User: The target is the addiction module toxin RelE from the Parcubacteria group. How does the starting nanobody sit on it?

Target: MSIKNFEIRFFDEALDFIYQLSEADKAKILAHIKTMETDFDTVYTKLLKSPIRELVVKKYRLLFFIKKNTIYFVRGFIKKSQKTPIQEIHKAEDIYKMMQ

Starting design: QVQLVESGGGLVQAGGSLRLACIASGRTSRIQSMAWFRQAPGKEREFVAAIFPLLDSTYYGESVKGRFTISRDNAKNTVYLQMNRLKPEDTAVYFCAADRSYSAPIRDPDGYDFWGQGTQVTVSS

In silico complex, binder last:
Amino acid sequence: MSIKNFEIRFFDEALDFIYQLSEADKAKILAHIKTMETDFDTVYTKLLKSPIRELVVKKYRLLFFIKKNTIYFVRGFIKKSQKTPIQEIHKAEDIYKMMQ
Amino acid sequence: QVQLVESGGGLVQAGGSLRLACIASGRTSRIQSMAWFRQAPGKEREFVAAIFPLLDSTYYGESVKGRFTISRDNAKNTVYLQMNRLKPEDTAVYFCAADRSYSAPIRDPDGYDFWGQGTQVTVSS
Repeated sequence: MSIKNFEIRFFDEALDFIYQLSEADKAKILAHIKTMETDFDTVYTKLLKSPIRELVVKKYRLLFFIKKNTIYFVRGFIKKSQKTPIQEIHKAEDIYKMMQ
Repeated sequence: QVQLVESGGGLVQAGGSLRLACIASGRTSRIQSMAWFRQAPGKEREFVAAIFPLLDSTYYGESVKGRFTISRDNAKNTVYLQMNRLKPEDTAVYFCAADRSYSAPIRDPDGYDFWGQGTQVTVSS
């Protein structure tokens, strides 16, 4: 038995995005993120371009990556098309590379 | 500017309990987590516990899990560390810490921007 326990951190832009949402939508997003701490595999996420992943909640998208046992949320946006904007992926990649 | 003030330390017999408090003041709006670390003479600072209120998450060092409980009051300015079944090896200066940096793991002391002065806990045999 191996328990997957992740720590969660938010970069300012991801946190600012979450705080701008309605209380109902914010609560839903945070509940999914809370579940990712102990039951990551049960939450719907997508690998966009290694190591960048996307949490999907309603029309909302939060980009994150994992380093060691920590999930870092770095971007948040409202999905306006079927494709995640390449600029959002590049921004997340830049943050990943800055972390050493 | 954030100021952290610890209280509640002291001398206690092995098997006893203490409750530490950490009061945060100043510009606290961007703090993601608050934590307790401890340092015994000649040793590196050790992670004890942390609380991340946004997710209602708590984290514990392996040596204190099951014995210590971190909590926060509803005013969100005070964090407590309830220490039960204390052992002589729990003897240390206990520091409260708060982060604004989010680029380090919650257990890493380098990720904490603000530190209290520390409160001594001494557990006698």

Advisor: Structures and binding outcomes here are all computed predictions, not measurements. Numbering runs sequentially along each chain, not by an antibody scheme.

The binder's CDR3 follows the target strand from Glu7 to Phe10, with backbone hydrogen bonds and salt bridges to Glu7 and Arg9. In CDR2, Phe52, Leu54 and Leu55 cover a hydrophobic patch formed by target Ile8, Phe10, Tyr19, Leu30 and Ile33. In CDR1, Arg30 pairs with target Asp12 and Asp16.

User: What happens to binding when the binder carries Phe52→Trp?

Advisor: It probably deteriorates. Phe52 rests against target Ile8 and Phe10, while tryptophan keeps only Phe10. The larger ring seems to fit less snugly.

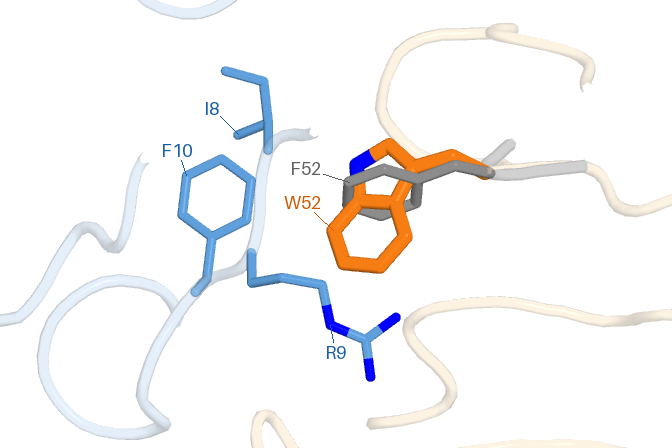
Phe52→Trp near target Ile8, Arg9 and Phe10, with the old side chain gray, the new one orange and target residues blue. Each close-up shows one of several predicted models, with close polar atoms joined by dashes; the text counts only contacts that most of the models share.

User: Does the mutant with Arg30→Leu and Ser33→Pro bind less well than the starting design?

Advisor: Yes, far less well in the prediction, with no reliable placement on the target. Leucine cannot replace Arg30's salt bridges, and proline may distort CDR1 where Ser33 grazes target Arg9. Either could be responsible.

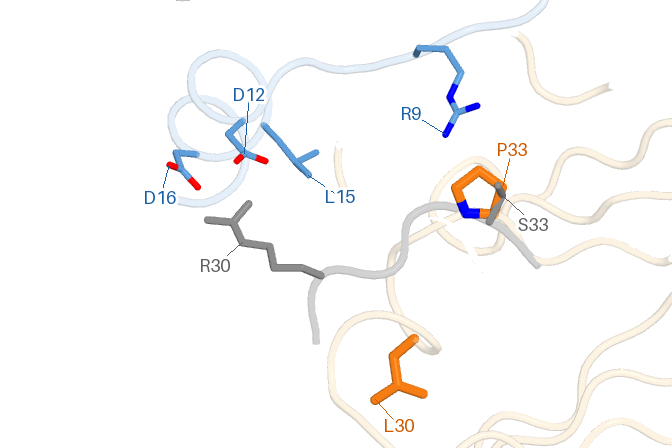
Arg30→Leu and Ser33→Pro, overlaid on the earlier pose, near target Arg9, Asp12 and Asp16.

User: Could Asp56→Tyr with Arg107→His cost the binder some grip?

Advisor: Yes, the predicted grip loosens. Position 56 keeps its backbone hydrogen bond to target Lys34, but histidine, shorter and mostly neutral, loses Arg107's salt bridge to target Glu7. That loss may matter, though the pair hides each substitution's share.

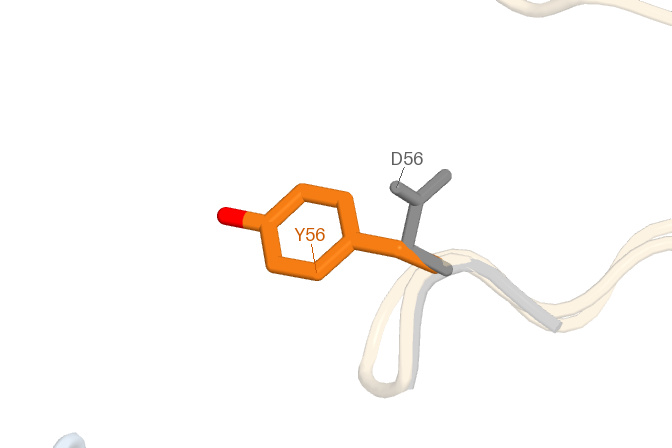
Asp56→Tyr, with no target residue close enough to draw.

User: What happens with Leu55→Asp and Ser101→Gly?

Advisor: Binding probably deteriorates sharply, and no dependable pose emerges. Leu55 nestles against target Ile8, Leu30 and Ile33, where a charge would be costly to bury. Glycine might also loosen the backbone through which Ser101 bonds to target Arg9.

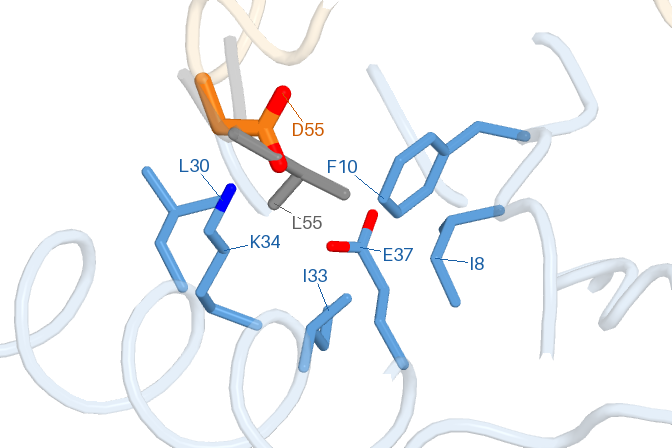
Leu55→Asp near target Ile8, Leu30 and Ile33.

User: Does Arg107→Leu alone bind less well?

Advisor: Yes, it is predicted to. Leucine only brushes target Glu7, and binder Tyr102 loses its hydrogen bond to target Asp12. As with histidine, the missing salt bridge is a plausible cause.

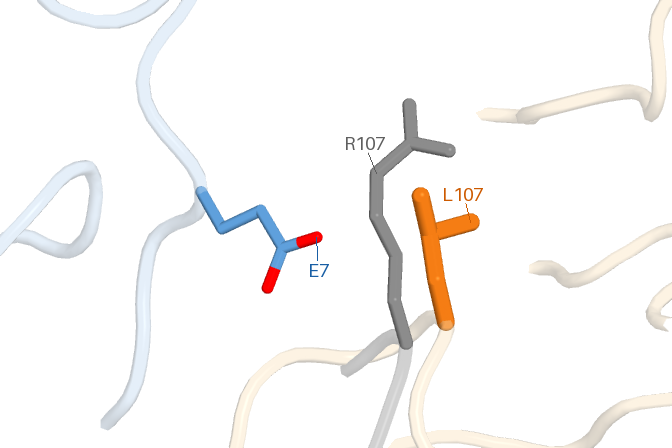
Arg107→Leu beside target Glu7.

User: Could Ser103→Leu cost some grip?

Advisor: No, the modelled grip stays about the same. Serine skims target Phe11, Tyr72 and Met99. Leucine settles against Met99, but binder Ser101 loses its backbone bond to target Arg9, perhaps offsetting the gain. The starting design remains the best so far.

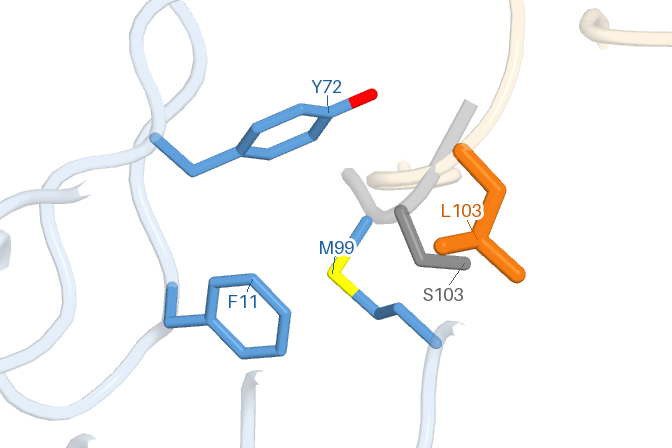
Ser103→Leu near target Phe11, Tyr72 and Met99.

User: What happens with Arg30→Ile?

Advisor: Binding probably deteriorates. Both salt bridges, to target Asp12 and Asp16, disappear, and isoleucine finds no lasting contact. This acidic spot appears to favor a long, positively charged side chain.

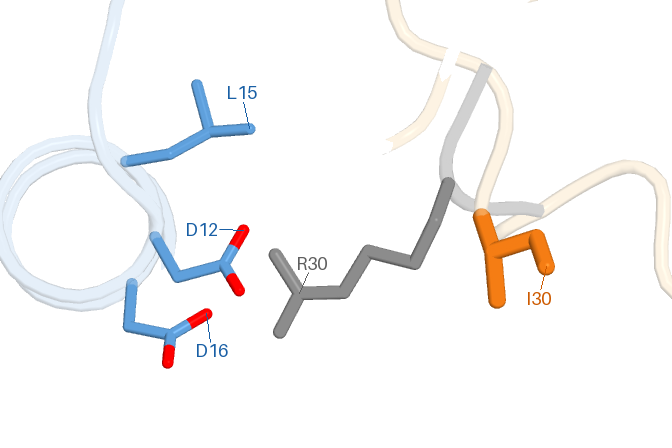
Arg30→Ile near target Asp12, Leu15 and Asp16.

User: Does Ser103→Leu with Asp110→Ser bind less well?

Advisor: No, it is predicted to bind better and becomes the best design so far. Leu103 now lies against both target Phe11 and Met99. Binder Tyr59 shifts from target Glu7 to Lys4, while Ser101's backbone bond and Arg107's salt bridge drop out, so that bridge is not indispensable.

Since leucine alone changes little, Asp110→Ser seems to contribute. Neither residue at 110 holds a steady target contact, so the contacts do not show how.

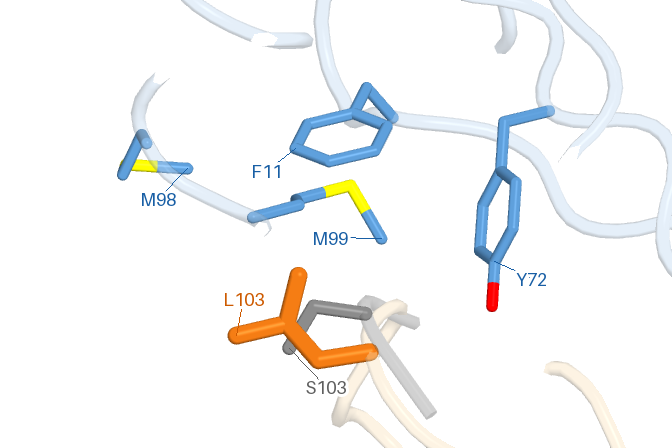
Ser103→Leu near target Phe11, Tyr72, Met98 and Met99.

User: Could adding Pro105→Tyr to that design cost some grip?

Advisor: Yes, the predicted grip loosens greatly, leaving no trustworthy pose. Pro105 only grazes target Glu7 and Arg9, but both its neighbors hydrogen-bond to that strand. Tyrosine may crowd the site or remove a useful backbone constraint.

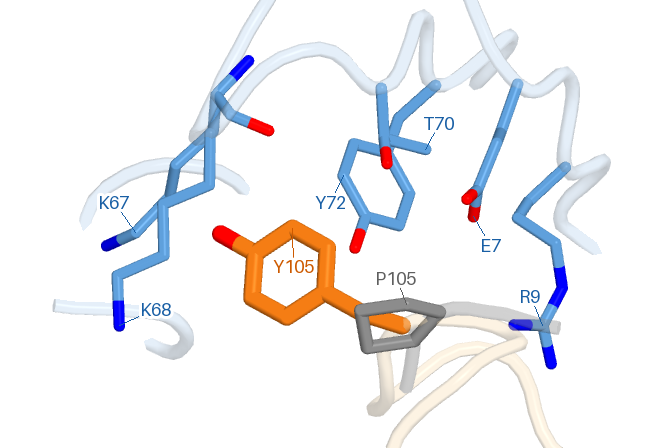
Pro105→Tyr near target Glu7, Arg9 and Tyr72.

User: What happens with Leu55→Phe?

Advisor: Binding probably deteriorates sharply, again without a reliable pose. Leucine fits among target Ile8, Leu30, Ile33 and Lys34. Phenylalanine is hydrophobic too, so size and shape seem to matter here.

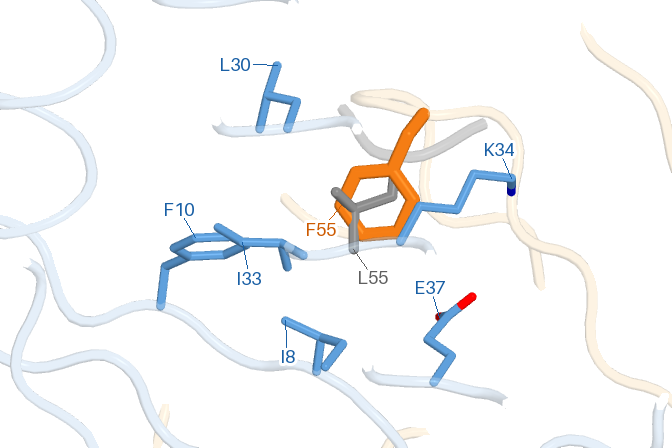
Leu55→Phe near target Ile8, Leu30, Ile33 and Lys34.

User: Does Leu103→Ser with Pro105→Gly bind less well than the best design so far?

Advisor: Yes, less well by prediction. Serine gives up the packing against target Phe11 and Met99, and glycine makes only glancing contacts. Lost hydrophobic contact, a floppier loop or both could explain it.

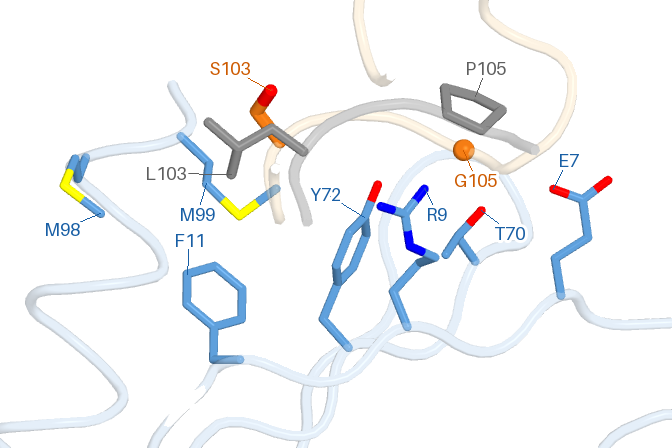
Leu103→Ser and Pro105→Gly near target Arg9, Phe11, Tyr72 and Met99.

User: Could Arg30→Ser with Gln32→Lys cost some grip?

Advisor: Yes, the modelled grip loosens severely, and the binder's placement becomes uncertain. Serine cannot supply Arg30's remaining salt bridge to target Asp16. Gln32 leans on target Phe10 and hydrogen-bonds to its backbone, a role lysine may fill poorly.

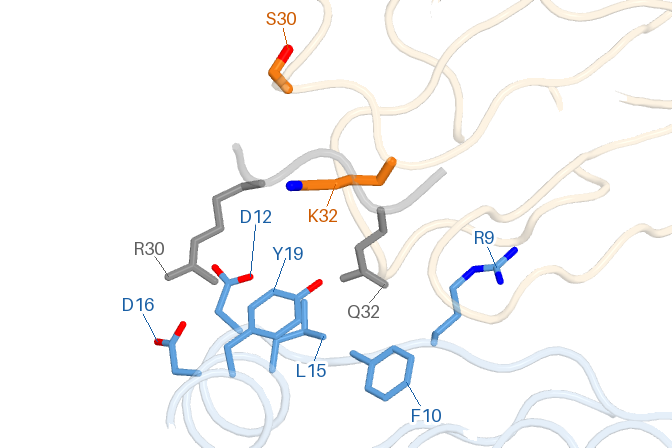
Arg30→Ser and Gln32→Lys near target Phe10, Asp12 and Asp16.

User: What happens with Tyr59→Ala and Leu103→Val?

Advisor: Binding probably deteriorates. Alanine loses Tyr59's contact with target Lys4 and its hydrogen bond to target Glu37. Valine still reaches target Phe11 but no longer packs against Met99. Either shortening could account for the decline.

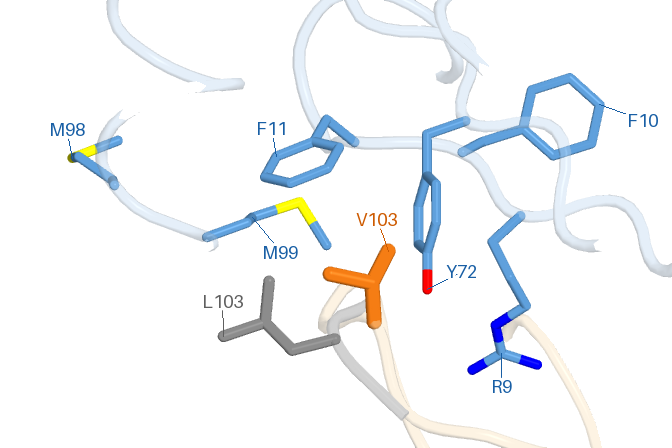
Leu103→Val near target Phe11, Tyr72 and Met99.

User: Does Leu54→Met bind less well?

Advisor: Yes, the prediction says so. Methionine keeps leucine's contacts with target Phe10, Tyr19 and Leu30 and adds Leu15, while binder Tyr59 leaves target Lys4. The contacts offer no clear explanation, though a flexible side chain can cost more to hold in place.

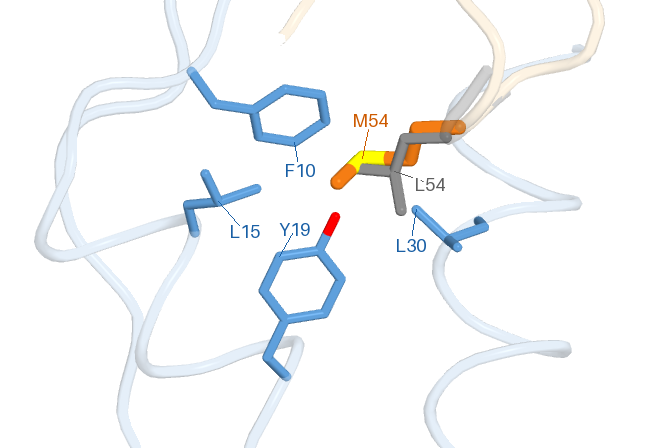
Leu54→Met near target Phe10, Leu15, Tyr19 and Leu30.

User: Could Ser33→Tyr cost some grip?

Advisor: No, the predicted grip tightens, making this the best design so far. Serine scarcely reaches target Arg9, whereas tyrosine lies against it and hydrogen-bonds to the backbone of target Ile8. A ring tipped with a hydroxyl can do both jobs, apparently outweighing binder Tyr102's lost contact with target Phe10.

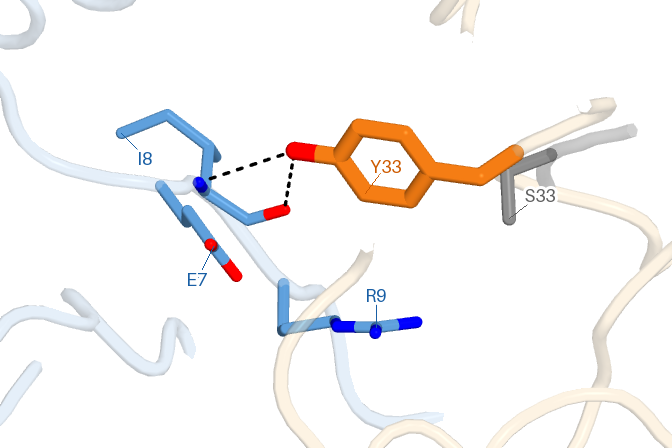
Ser33→Tyr near target Glu7, Ile8 and Arg9.

User: What happens with Met34→Val?

Advisor: Binding probably stays level. Neither side chain makes sustained contact with the target, and this position usually points into the nanobody's core. Met34 is kept.

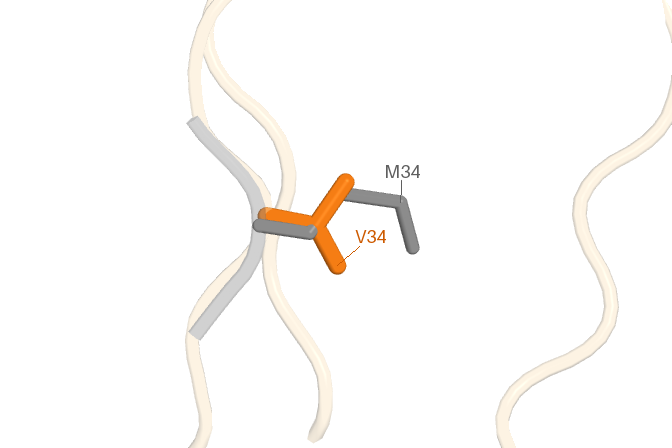
Met34→Val, with no target residue close enough to draw.

User: Does Tyr33→Asp with Phe52→Leu bind less well?

Advisor: Yes, it is predicted to bind far less well. Aspartate trades tyrosine's contacts for a salt bridge to target Arg9, and leucine loses target Phe10 and merely brushes Ile8. Binder Asp99 and Ala104 lose their bonds to Arg9, while binder Arg100 engages target Glu7 but brings its positive charge near Arg9. The new salt bridges seem poor compensation for both rings and the disrupted network.

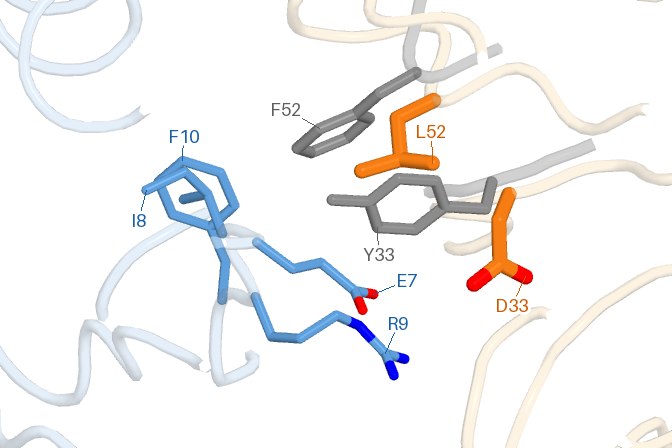
Tyr33→Asp and Phe52→Leu near target Ile8, Arg9 and Phe10.

User: Could Arg30→Ser with Ile106→Ser cost some grip?

Advisor: Yes, the computed grip loosens greatly. The salt bridge to target Asp16 goes, as does binder Gln32's packing against target Phe10. Ser106 keeps the backbone bond to target Glu7 but exchanges isoleucine's packing for another hydrogen bond. Losses at either site may contribute.

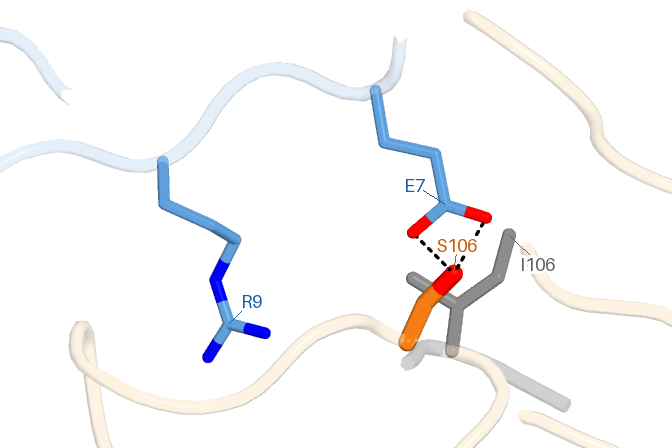
Ile106→Ser near target Glu7 and Arg9.

User: What happens with Ile106→Arg?

Advisor: Binding probably improves, and this becomes the best design so far. Arginine preserves the backbone bond and the packing against target Glu7, then adds a salt bridge to it. Its long hydrocarbon stem seems to stand in for isoleucine while its tip complements the acid. Binder Tyr59 also gains packing against target Glu37.

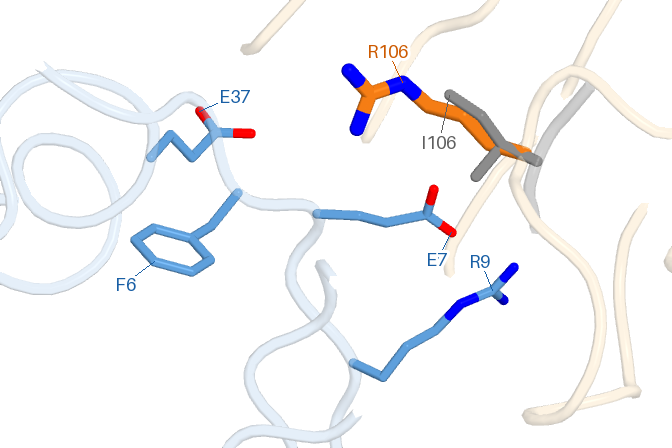
Ile106→Arg near target Glu7, Arg9 and Glu37.

User: Which design is best overall?

Advisor: That one, carrying Ser33→Tyr, Ser103→Leu, Ile106→Arg and Asp110→Ser. It is predicted to bind far better than the starting design, with a confidently modelled interface.

Final design: QVQLVESGGGLVQAGGSLRLACIASGRTSRIQYMAWFRQAPGKEREFVAAIFPLLDSTYYGESVKGRFTISRDNAKNTVYLQMNRLKPEDTAVYFCAADRSYLAPRRDPSGYDFWGQGTQVTVSS

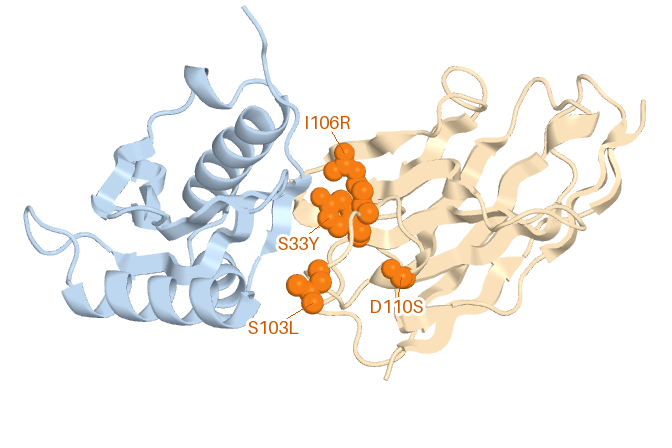
The final complex, with the target pale blue, the binder pale orange and side chains that differ from the start as orange spheres.

User: What does this target want from a binder?

Advisor: Along the target's Glu7 to Phe10 strand, the predictions favor backbone hydrogen bonds from binder positions 101, 104 and 106, supported by Gln32, Tyr33 and Tyr102, with Asp99 pairing with target Arg9. They favor arginine at 30 and 106, facing target Asp16 and Glu7, and retain Tyr59 against target Glu37. The hydrophobic patch appears to want the close fit of binder Phe52, Leu54 and Leu55. Leu103 is favored together with Ser110, although neither is a firm contact in the final model.

The predictions argue against enlarging binder positions 52 or 55, putting methionine at 54, replacing Pro105 or removing the charge at 30. Added contacts seem to help most when the existing packing and backbone bonds survive.